A lone tryptophan sits midway along the helical face that this nanobody was modelled against, flanked by greasy side chains, with acidic residues nearby. The target is a DUF2383 domain-containing protein from Cytophagales, possibly just one domain of it. All structures and binding effects here were computed, not measured.

Target sequence: MTHSREISHLNTLVSLHYDRIACYAQATDLLTPVAKGLDAAPFFAQLAQGCLHAVRELTAEIKRLGGVPAAAQTLGGKTLLLWMEVQTAVSGNALQTIMGSCLRMNRMAVRGYERAMGSQAAFSDTVRQQLLDQKIGLEATSTLIQTYKDLQRSYLVSEQV

Starting nanobody: QVQLQESGGGLVQAGGSLRLSCAASGQSFGGKTFGWFRQAPGKEREFVALILAEDDIKYYADSVQGRFTISRDNAETTVYLQMNSLKPEDTAVYYCAAFERSKRRKFLLEIYWGQGTQVTVSS

Computed backbone of the complex, before any changes:
Amino acid sequence: MTHSREISHLNTLVSLHYDRIACYAQATDLLTPVAKGLDAAPFFAQLAQGCLHAVRELTAEIKRLGGVPAAAQTLGGKTLLLWMEVQTAVSGNALQTIMGSCLRMNRMAVRGYERAMGSQAAFSDTVRQQLLDQKIGLEATSTLIQTYKDLQRSYLVSEQV
Amino acid sequence: QVQLQESGGGLVQAGGSLRLSCAASGQSFGGKTFGWFRQAPGKEREFVALILAEDDIKYYADSVQGRFTISRDNAETTVYLQMNSLKPEDTAVYYCAAFERSKRRKFLLEIYWGQGTQVTVSS
């Protein structure tokens, strides 16, 4: 009858993906004027589309369980994004601040998946496989973000001398 | 354009308390994020506390968590920092900051600093 554990975990994951989408939109805006060699907008747009795909899958399951899908970021995610803006304003080091925050958002999301899959929630085998696939995608995304960060840092050192 | 004036600093014995005030004058107070930062001699300015425009959500540096409380009074257009259980390492000039959303770029914040108030904690 009640699926409240399942719905709660899945909604947390939806909100974590909204955090990531918001982070990628901010990253695009703040990095576009300073990024070199690799355009920020198409890079982050592709990552945001991955988030939206995961949200559609999670939302479909939430509705199947009789729940109402979340429409908002987590409180922690809103906070991290505003903190990113503050740090950027104070330090002026947009690249390191923004990329570090995107990586932290991804780690928060991975931990959300680990909690959901390690909980006593009664997910079907099909849903458990969906969650695993989405988590693997998050881990791959973290590698892409780290690579983009490292390449941009290399350009920054070359230009400032 | 926001103008900020800090007050309430001074000399206090370790374990004591102080309340800092930051009065915002001549400009809109609502809808802004405010923070407290501090700078000890020979060190970089460091974050202390932040109060978000949205829902008055609060953040603290690890070194002050549980001892300091940031708050705001919209009627008085003032931001406060209540500092309890003060330690000698809290000695610094404390700066109020206001963060305003840039008109030019969607996610860019502009920062306005106060002039600072000295806090000295003696052992």

Numbering is sequential along each chain, not by an antibody scheme. At the start, the binder's framework Phe47 lay against that tryptophan, target Trp83, and Phe37 against target Val90. In CDR2, Leu50, Leu52 and Tyr59 met the target's Val86, Leu82 and Thr79, respectively. In CDR3, Phe99, Leu109 and Ile111 covered the target's Glu85 to Val90 stretch, Arg101 paired with Glu85, and Arg105 and Phe107 reached a second helix and the loop after it.

## Mutant 1: positions 107 and 109

As a result of swapping the binder's Phe107 to His and Leu109 to Phe, predicted affinity was lost. Phe107 had rested on target Ala25, Gln26, Asp29 and Leu30, and Leu109 on Glu85 and Val86. The mutant gave no reliable pose, so neither swap could be singled out, and the starting design was kept.

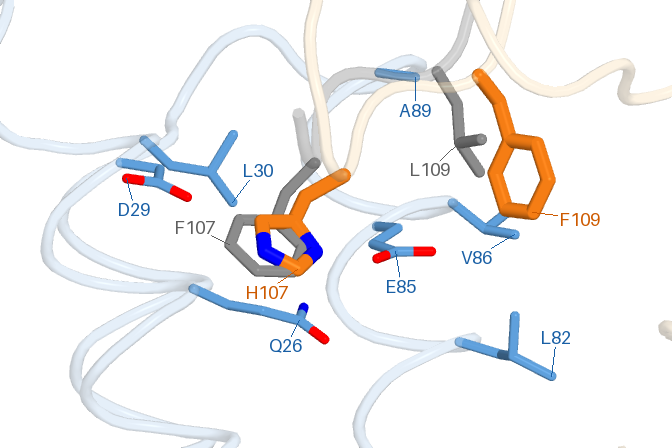
Phe107 to His and Leu109 to Phe near target Gln26, Asp29, Leu30, Glu85 and Val86, with old side chains gray, new ones orange and target residues blue. Dashes in these pictures mark polar contacts in a single prediction; the description keeps to bonds found in a majority of the models.

## Mutant 2: positions 52 and 57

The Leu52 to Phe, Ile57 to Thr mutant was evaluated, and the predicted verdict was beneficial. Leu52 had touched only target Leu82, whereas the broader ring also reached Trp83. Thr57 settled against target Thr79, which isoleucine had only grazed. Either closer fit could have helped, and both CDR2 swaps were carried forward.

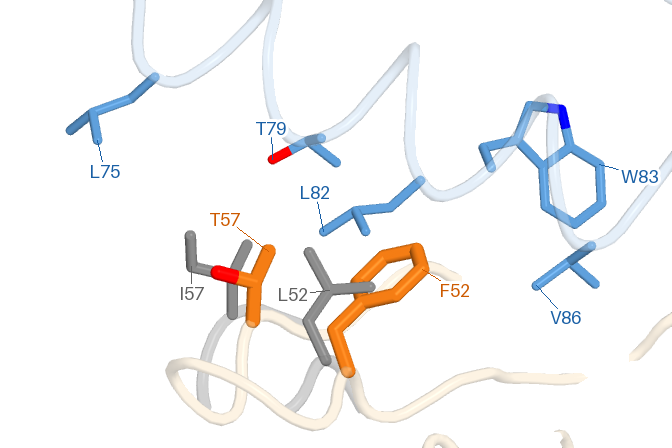
Leu52 to Phe and Ile57 to Thr beside target Thr79, Leu82 and Trp83.

## Mutant 3: position 105

With Arg105 to Lys included, the binder was expected to fall far short of the best design so far. In that design, this CDR3 arginine formed a salt bridge with target Asp29, hydrogen-bonded to its backbone and leaned on Pro33. Lysine kept the charge but yielded no dependable pose, suggesting that arginine's reach or its flat, multiply bonding tip mattered. Arg105 stayed.

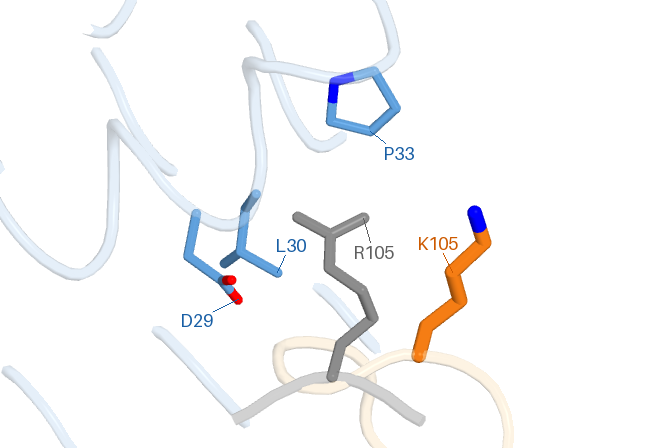
Arg105 to Lys, laid onto the earlier design's pose, near target Asp29, Leu30 and Pro33.

## Mutant 4: position 109

Swapping Leu109 to Phe on its own cost a great deal of predicted affinity. Leucine had fitted against target Glu85 and Val86, and with the ring there, no convincing complex emerged. The space probably could not take a bulkier, stiffer side chain. The swap was dropped, and may also have accounted for the first mutant's loss.

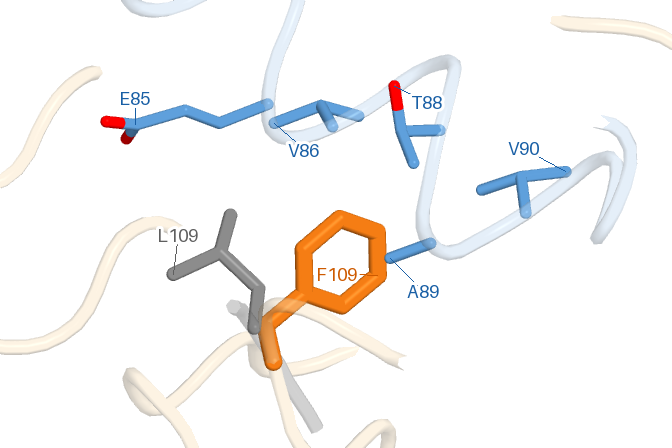
Leu109 to Phe, laid onto the earlier design's pose, near target Glu85, Val86 and Ala89.

## Mutant 5: positions 52 and 108

For Phe52 to Met with Leu108 to Asn, the computed verdict was strongly detrimental. Phe52 had spanned target Leu82 and Trp83, while Leu108 only brushed Leu30. Trading a flat ring for a flexible chain seemed the likelier cause, but with two swaps and no trustworthy pose this remained a guess. Neither was kept.

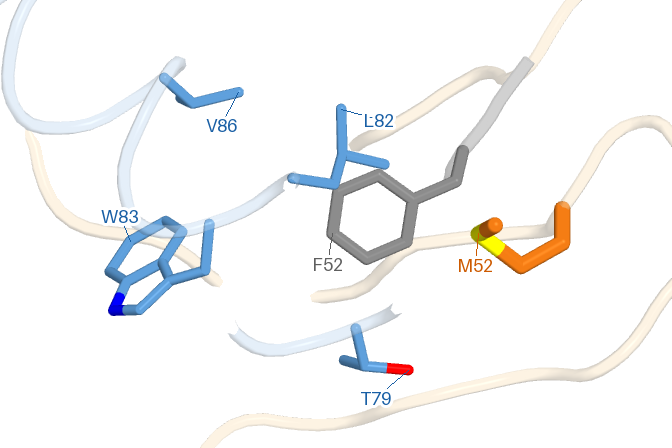
Phe52 to Met beside target Leu82 and Trp83.

## Mutant 6: positions 52 and 105

Carrying Phe52 to Tyr and Arg105 to Thr, the binder was predicted to underperform the best design so far. Tyrosine added a hydroxyl to the ring that had met target Leu82 and Trp83, and threonine lacked the length and charge to pair with Asp29. The binder could not be placed with confidence, leaving the cause open, and both swaps were discarded.

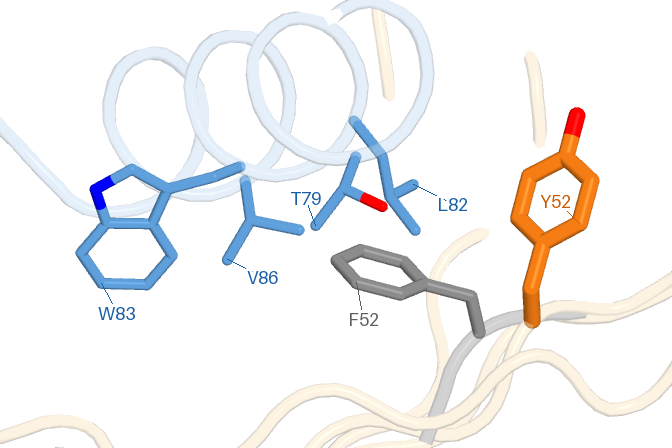
Phe52 to Tyr beside target Leu82 and Trp83.

## Mutant 7: positions 105 and 111

As a result of Arg105 to Ile and Ile111 to Trp, predicted affinity fell sharply. Isoleucine could not reproduce arginine's bonds to target Asp29, and tryptophan may have been too large where Ile111 had nestled against Ala89 and Val90. No reliable pose was available to test either idea, and neither swap went forward.

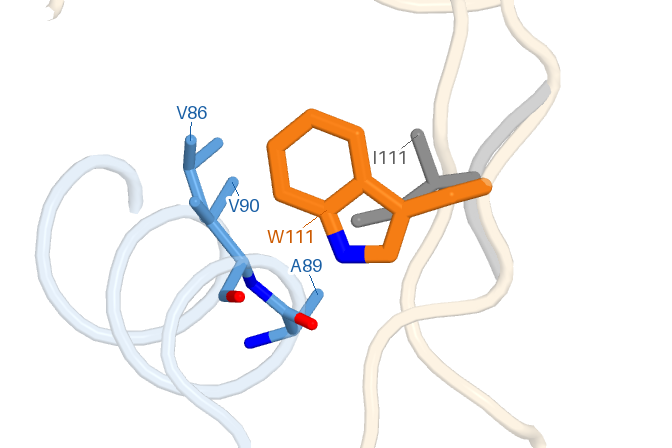
Ile111 to Trp, laid onto the earlier design's pose, near target Val86, Ala89 and Val90.

## Mutant 8: positions 101 and 107

The Arg101 to Asn, Phe107 to Pro mutant was judged highly detrimental in the prediction. Asparagine removed the charge that had paired with target Glu85. Proline removed the ring lying along Ala25 to Leu30 and, lacking an amide hydrogen, may have disrupted the backbone hydrogen bond to Asp29. No credible pose resulted, and both CDR3 swaps were set aside.

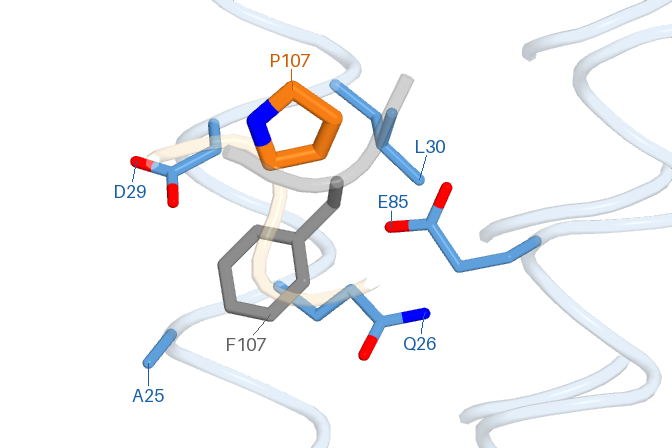
Phe107 to Pro near target Ala25, Gln26, Asp29 and Leu30.

## Mutant 9: positions 50 and 107

With Leu50 to Ile and Phe107 to His, the binder was expected to outbind the best design so far. Ile50 touched target Trp83 and Val86, as leucine had. His107 gave up Ala25 but kept the contacts with Gln26, Asp29 and Leu30, and added hydrogen bonds to Gln26 and Glu85. A polar ring plausibly suited this partly polar spot between two helices, although its share of the gain was not isolated. Both swaps were carried forward.

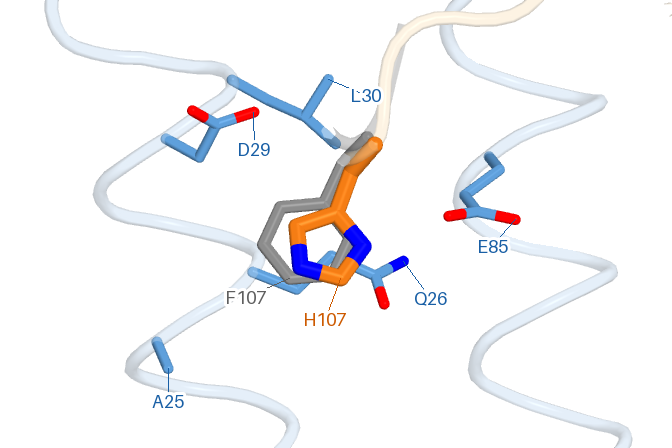
Phe107 to His among target Gln26, Asp29, Leu30 and Glu85.

## Mutant 10: positions 54 and 108

After Glu54 to Ile and Leu108 to Ile, predicted affinity was neither gained nor lost. Both positions went from glancing contact to closer packing, Ile54 on target Leu82 and Ile108 on Leu30. His107 gained a hydrogen bond to Asp29, while Arg105 slipped off Pro33. The changes may have cancelled or simply mattered little, and the swaps were not adopted.

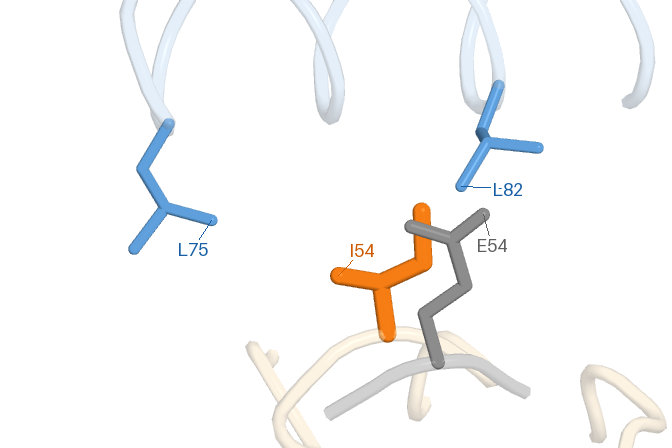
Glu54 to Ile near target Leu75 and Leu82.

## Mutant 11: positions 99 and 109

The modelled verdict on Phe99 to Val with Leu109 to Phe was severely detrimental. Phe99 had covered target Val86 and Val90, next to Leu109 on Glu85 and Val86. Shrinking one side chain evidently did not compensate for enlarging the other, and no dependable pose emerged. Since Phe109 had been costly alone, little could be learned about Val99. Both were dropped.

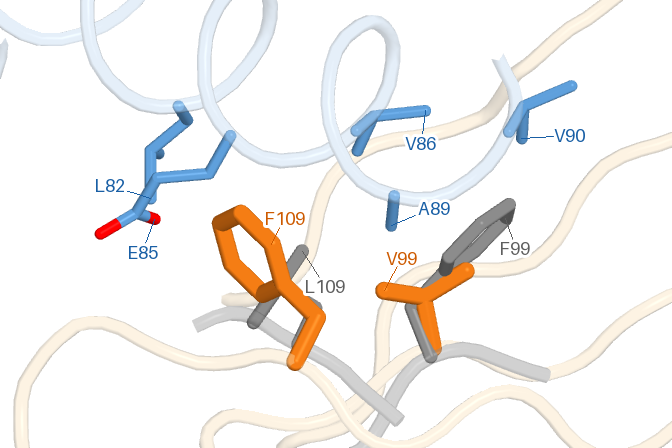
Phe99 to Val and Leu109 to Phe, laid onto the earlier design's pose, near target Glu85, Val86 and Val90.

## Mutant 12: position 109

With Leu109 to Gly in place, the binder was predicted to trail the best design so far by a wide margin. Glycine left no side chain to cover target Glu85 and Val86, may have loosened CDR3, and produced no convincing complex. Together with the phenylalanine result, this suggested a space that needed filling but not overfilling. Leu109 remained.

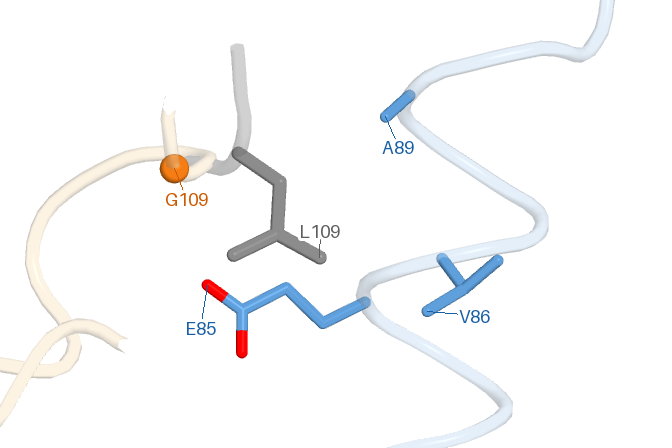
Leu109 to Gly near target Glu85, Val86 and Ala89.

## Mutant 13: positions 106 and 109

As a result of Lys106 to Arg and Leu109 to Ile, the binder lost predicted affinity. Arg106 made a salt bridge with target Asp29, which lysine had only skimmed, and hydrogen bonds appeared from binder Asp55 to Thr79 and from His107 to Asp29. Ile109, however, touched Glu85 and Ala89 and no longer Val86. That lost packing may have outweighed the polar gains, though the swaps were not separated. Neither was retained.

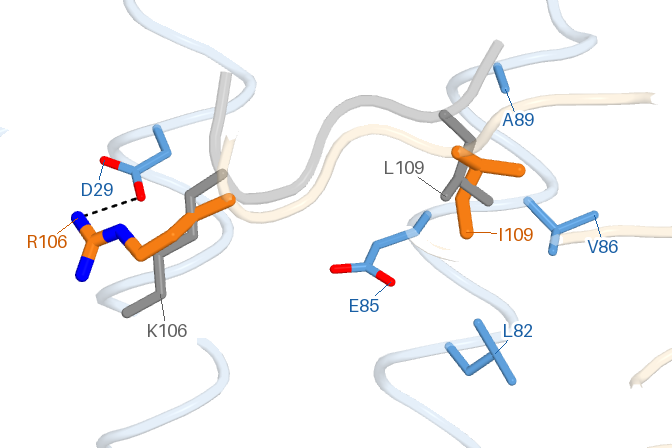
Lys106 to Arg and Leu109 to Ile near target Asp29, Glu85, Val86 and Ala89.

## Mutant 14: position 55

The Asp55 to Phe mutant was evaluated, and the predicted verdict was strongly beneficial. This CDR2 aspartate had hardly reached target Thr79, whereas the ring lay across Leu75, Lys78 and Leu82. The binder's Thr57 also gained packing on Leu75 and a hydrogen bond to Thr79. The ring probably buried a greasy patch, including the lysine's hydrocarbon stem, that the short charged side chain had left open. Phe55 was carried forward.

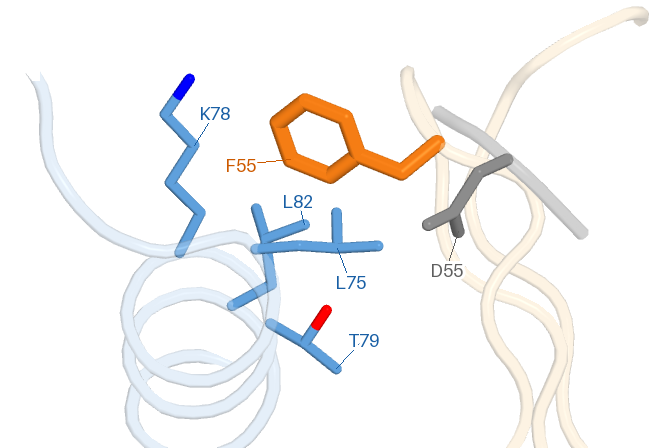
Asp55 to Phe beside target Leu75, Lys78, Thr79 and Leu82.

## Mutant 15: positions 50 and 107

With Ile50 to Leu and His107 to Arg, the binder was expected to do far worse than the best design so far. Leu50 still met target Trp83 and Val86, but Arg107 merely grazed Glu85, losing histidine's hydrogen bonds and its packing on the second helix. Thr57 also lost its Leu75 contact and its hydrogen bond to Thr79, hinting at a wider shift. Both swaps were dropped.

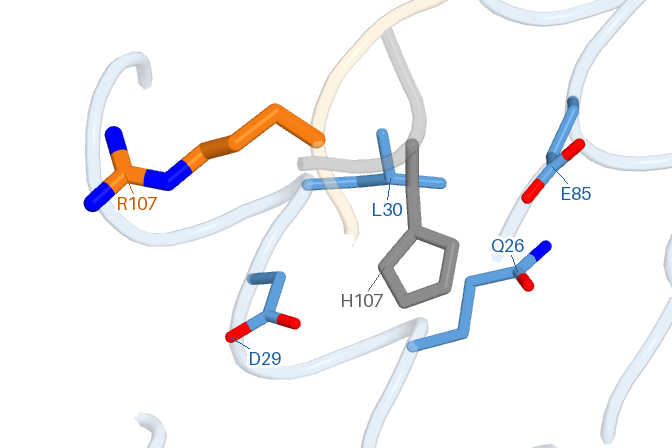
His107 to Arg near target Gln26, Asp29, Leu30 and Glu85.

## Mutant 16: position 107

As a result of His107 to Arg alone, predicted affinity declined. Arg107 kept the hydrogen bond to target Gln26 and formed a salt bridge with Asp29, as did the binder's Lys106, but it let go of Leu30 and Glu85. Spanning both helices apparently counted for more than extra charge pairs, and His107 stayed. The milder loss than in the previous mutant suggested that Ile50 helped in this setting, though its contacts did not explain why.

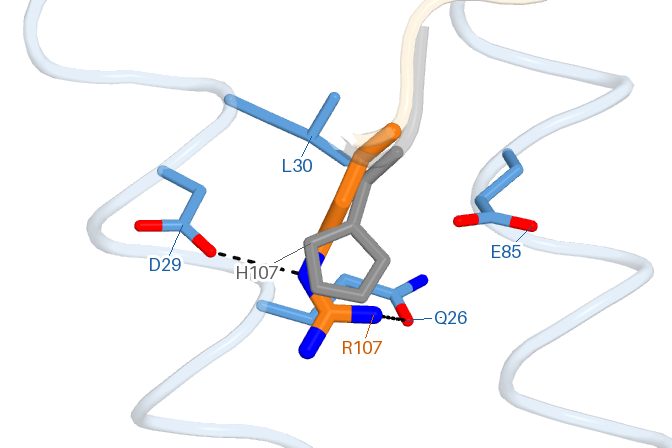
His107 to Arg beside target Gln26, Asp29, Leu30 and Glu85.

## Mutant 17: positions 50 and 57

For Ile50 to Pro with Thr57 to Val, the computed verdict was heavily detrimental. Proline may have distorted the strand that held Ile50 against target Trp83 and Val86, and valine lacked the hydroxyl for bonding to Thr79. With no trustworthy pose, the two could not be told apart, and neither was kept.

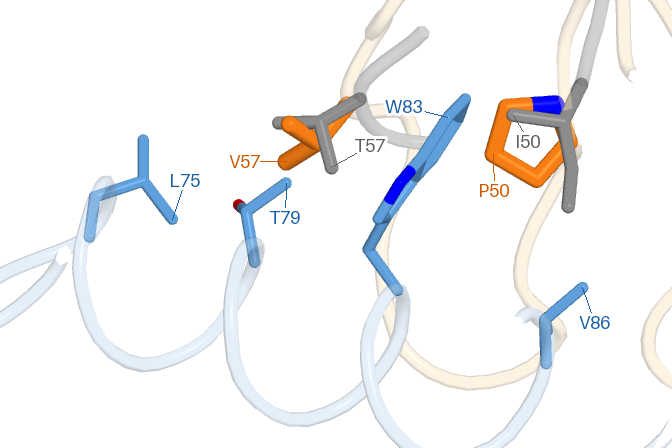
Ile50 to Pro and Thr57 to Val near target Leu75, Thr79, Trp83 and Val86.

## What the target wants

The best design overall was mutant 14, which carried Leu50 to Ile, Leu52 to Phe, Asp55 to Phe, Ile57 to Thr and Phe107 to His. It had a confidently modelled interface and was predicted to bind far better than the start.

Final sequence: QVQLQESGGGLVQAGGSLRLSCAASGQSFGGKTFGWFRQAPGKEREFVAIIFAEFDTKYYADSVQGRFTISRDNAETTVYLQMNSLKPEDTAVYYCAAFERSKRRKHLLEIYWGQGTQVTVSS

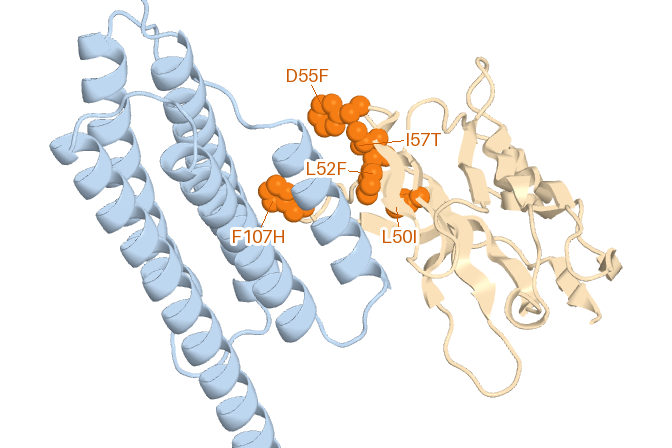
The final complex, with the target pale blue, the binder pale orange and side chains that differ from the start as orange spheres.

The predictions favored close, mostly hydrophobic cover along the target helix from Leu75 to Val90. Phenylalanine at binder position 55, over Leu75, Lys78 and Leu82, was the clearest single gain. Phe52 and Ile50 around Trp83, and Thr57 bonding to Thr79, each arrived in a paired swap. The binder's Phe37, Phe47, Tyr59, Phe99 and Ile111 completed the cover, though none was tested alone. Position 109 favored leucine against Val86, with both larger and smaller side chains faring badly.

At the polar edge, the predictions favored histidine at binder position 107, linking target Gln26 and Glu85, and arginine at 105, although its final contact with Pro33 alone did not explain that preference. Arg101 supplied a salt bridge to Glu85. They argued against lysine at 105, arginine at 107 and, less certainly, proline at 50 or 107 and tryptophan at 111. Above all, they disfavored trading snug packing for extra salt bridges to Asp29.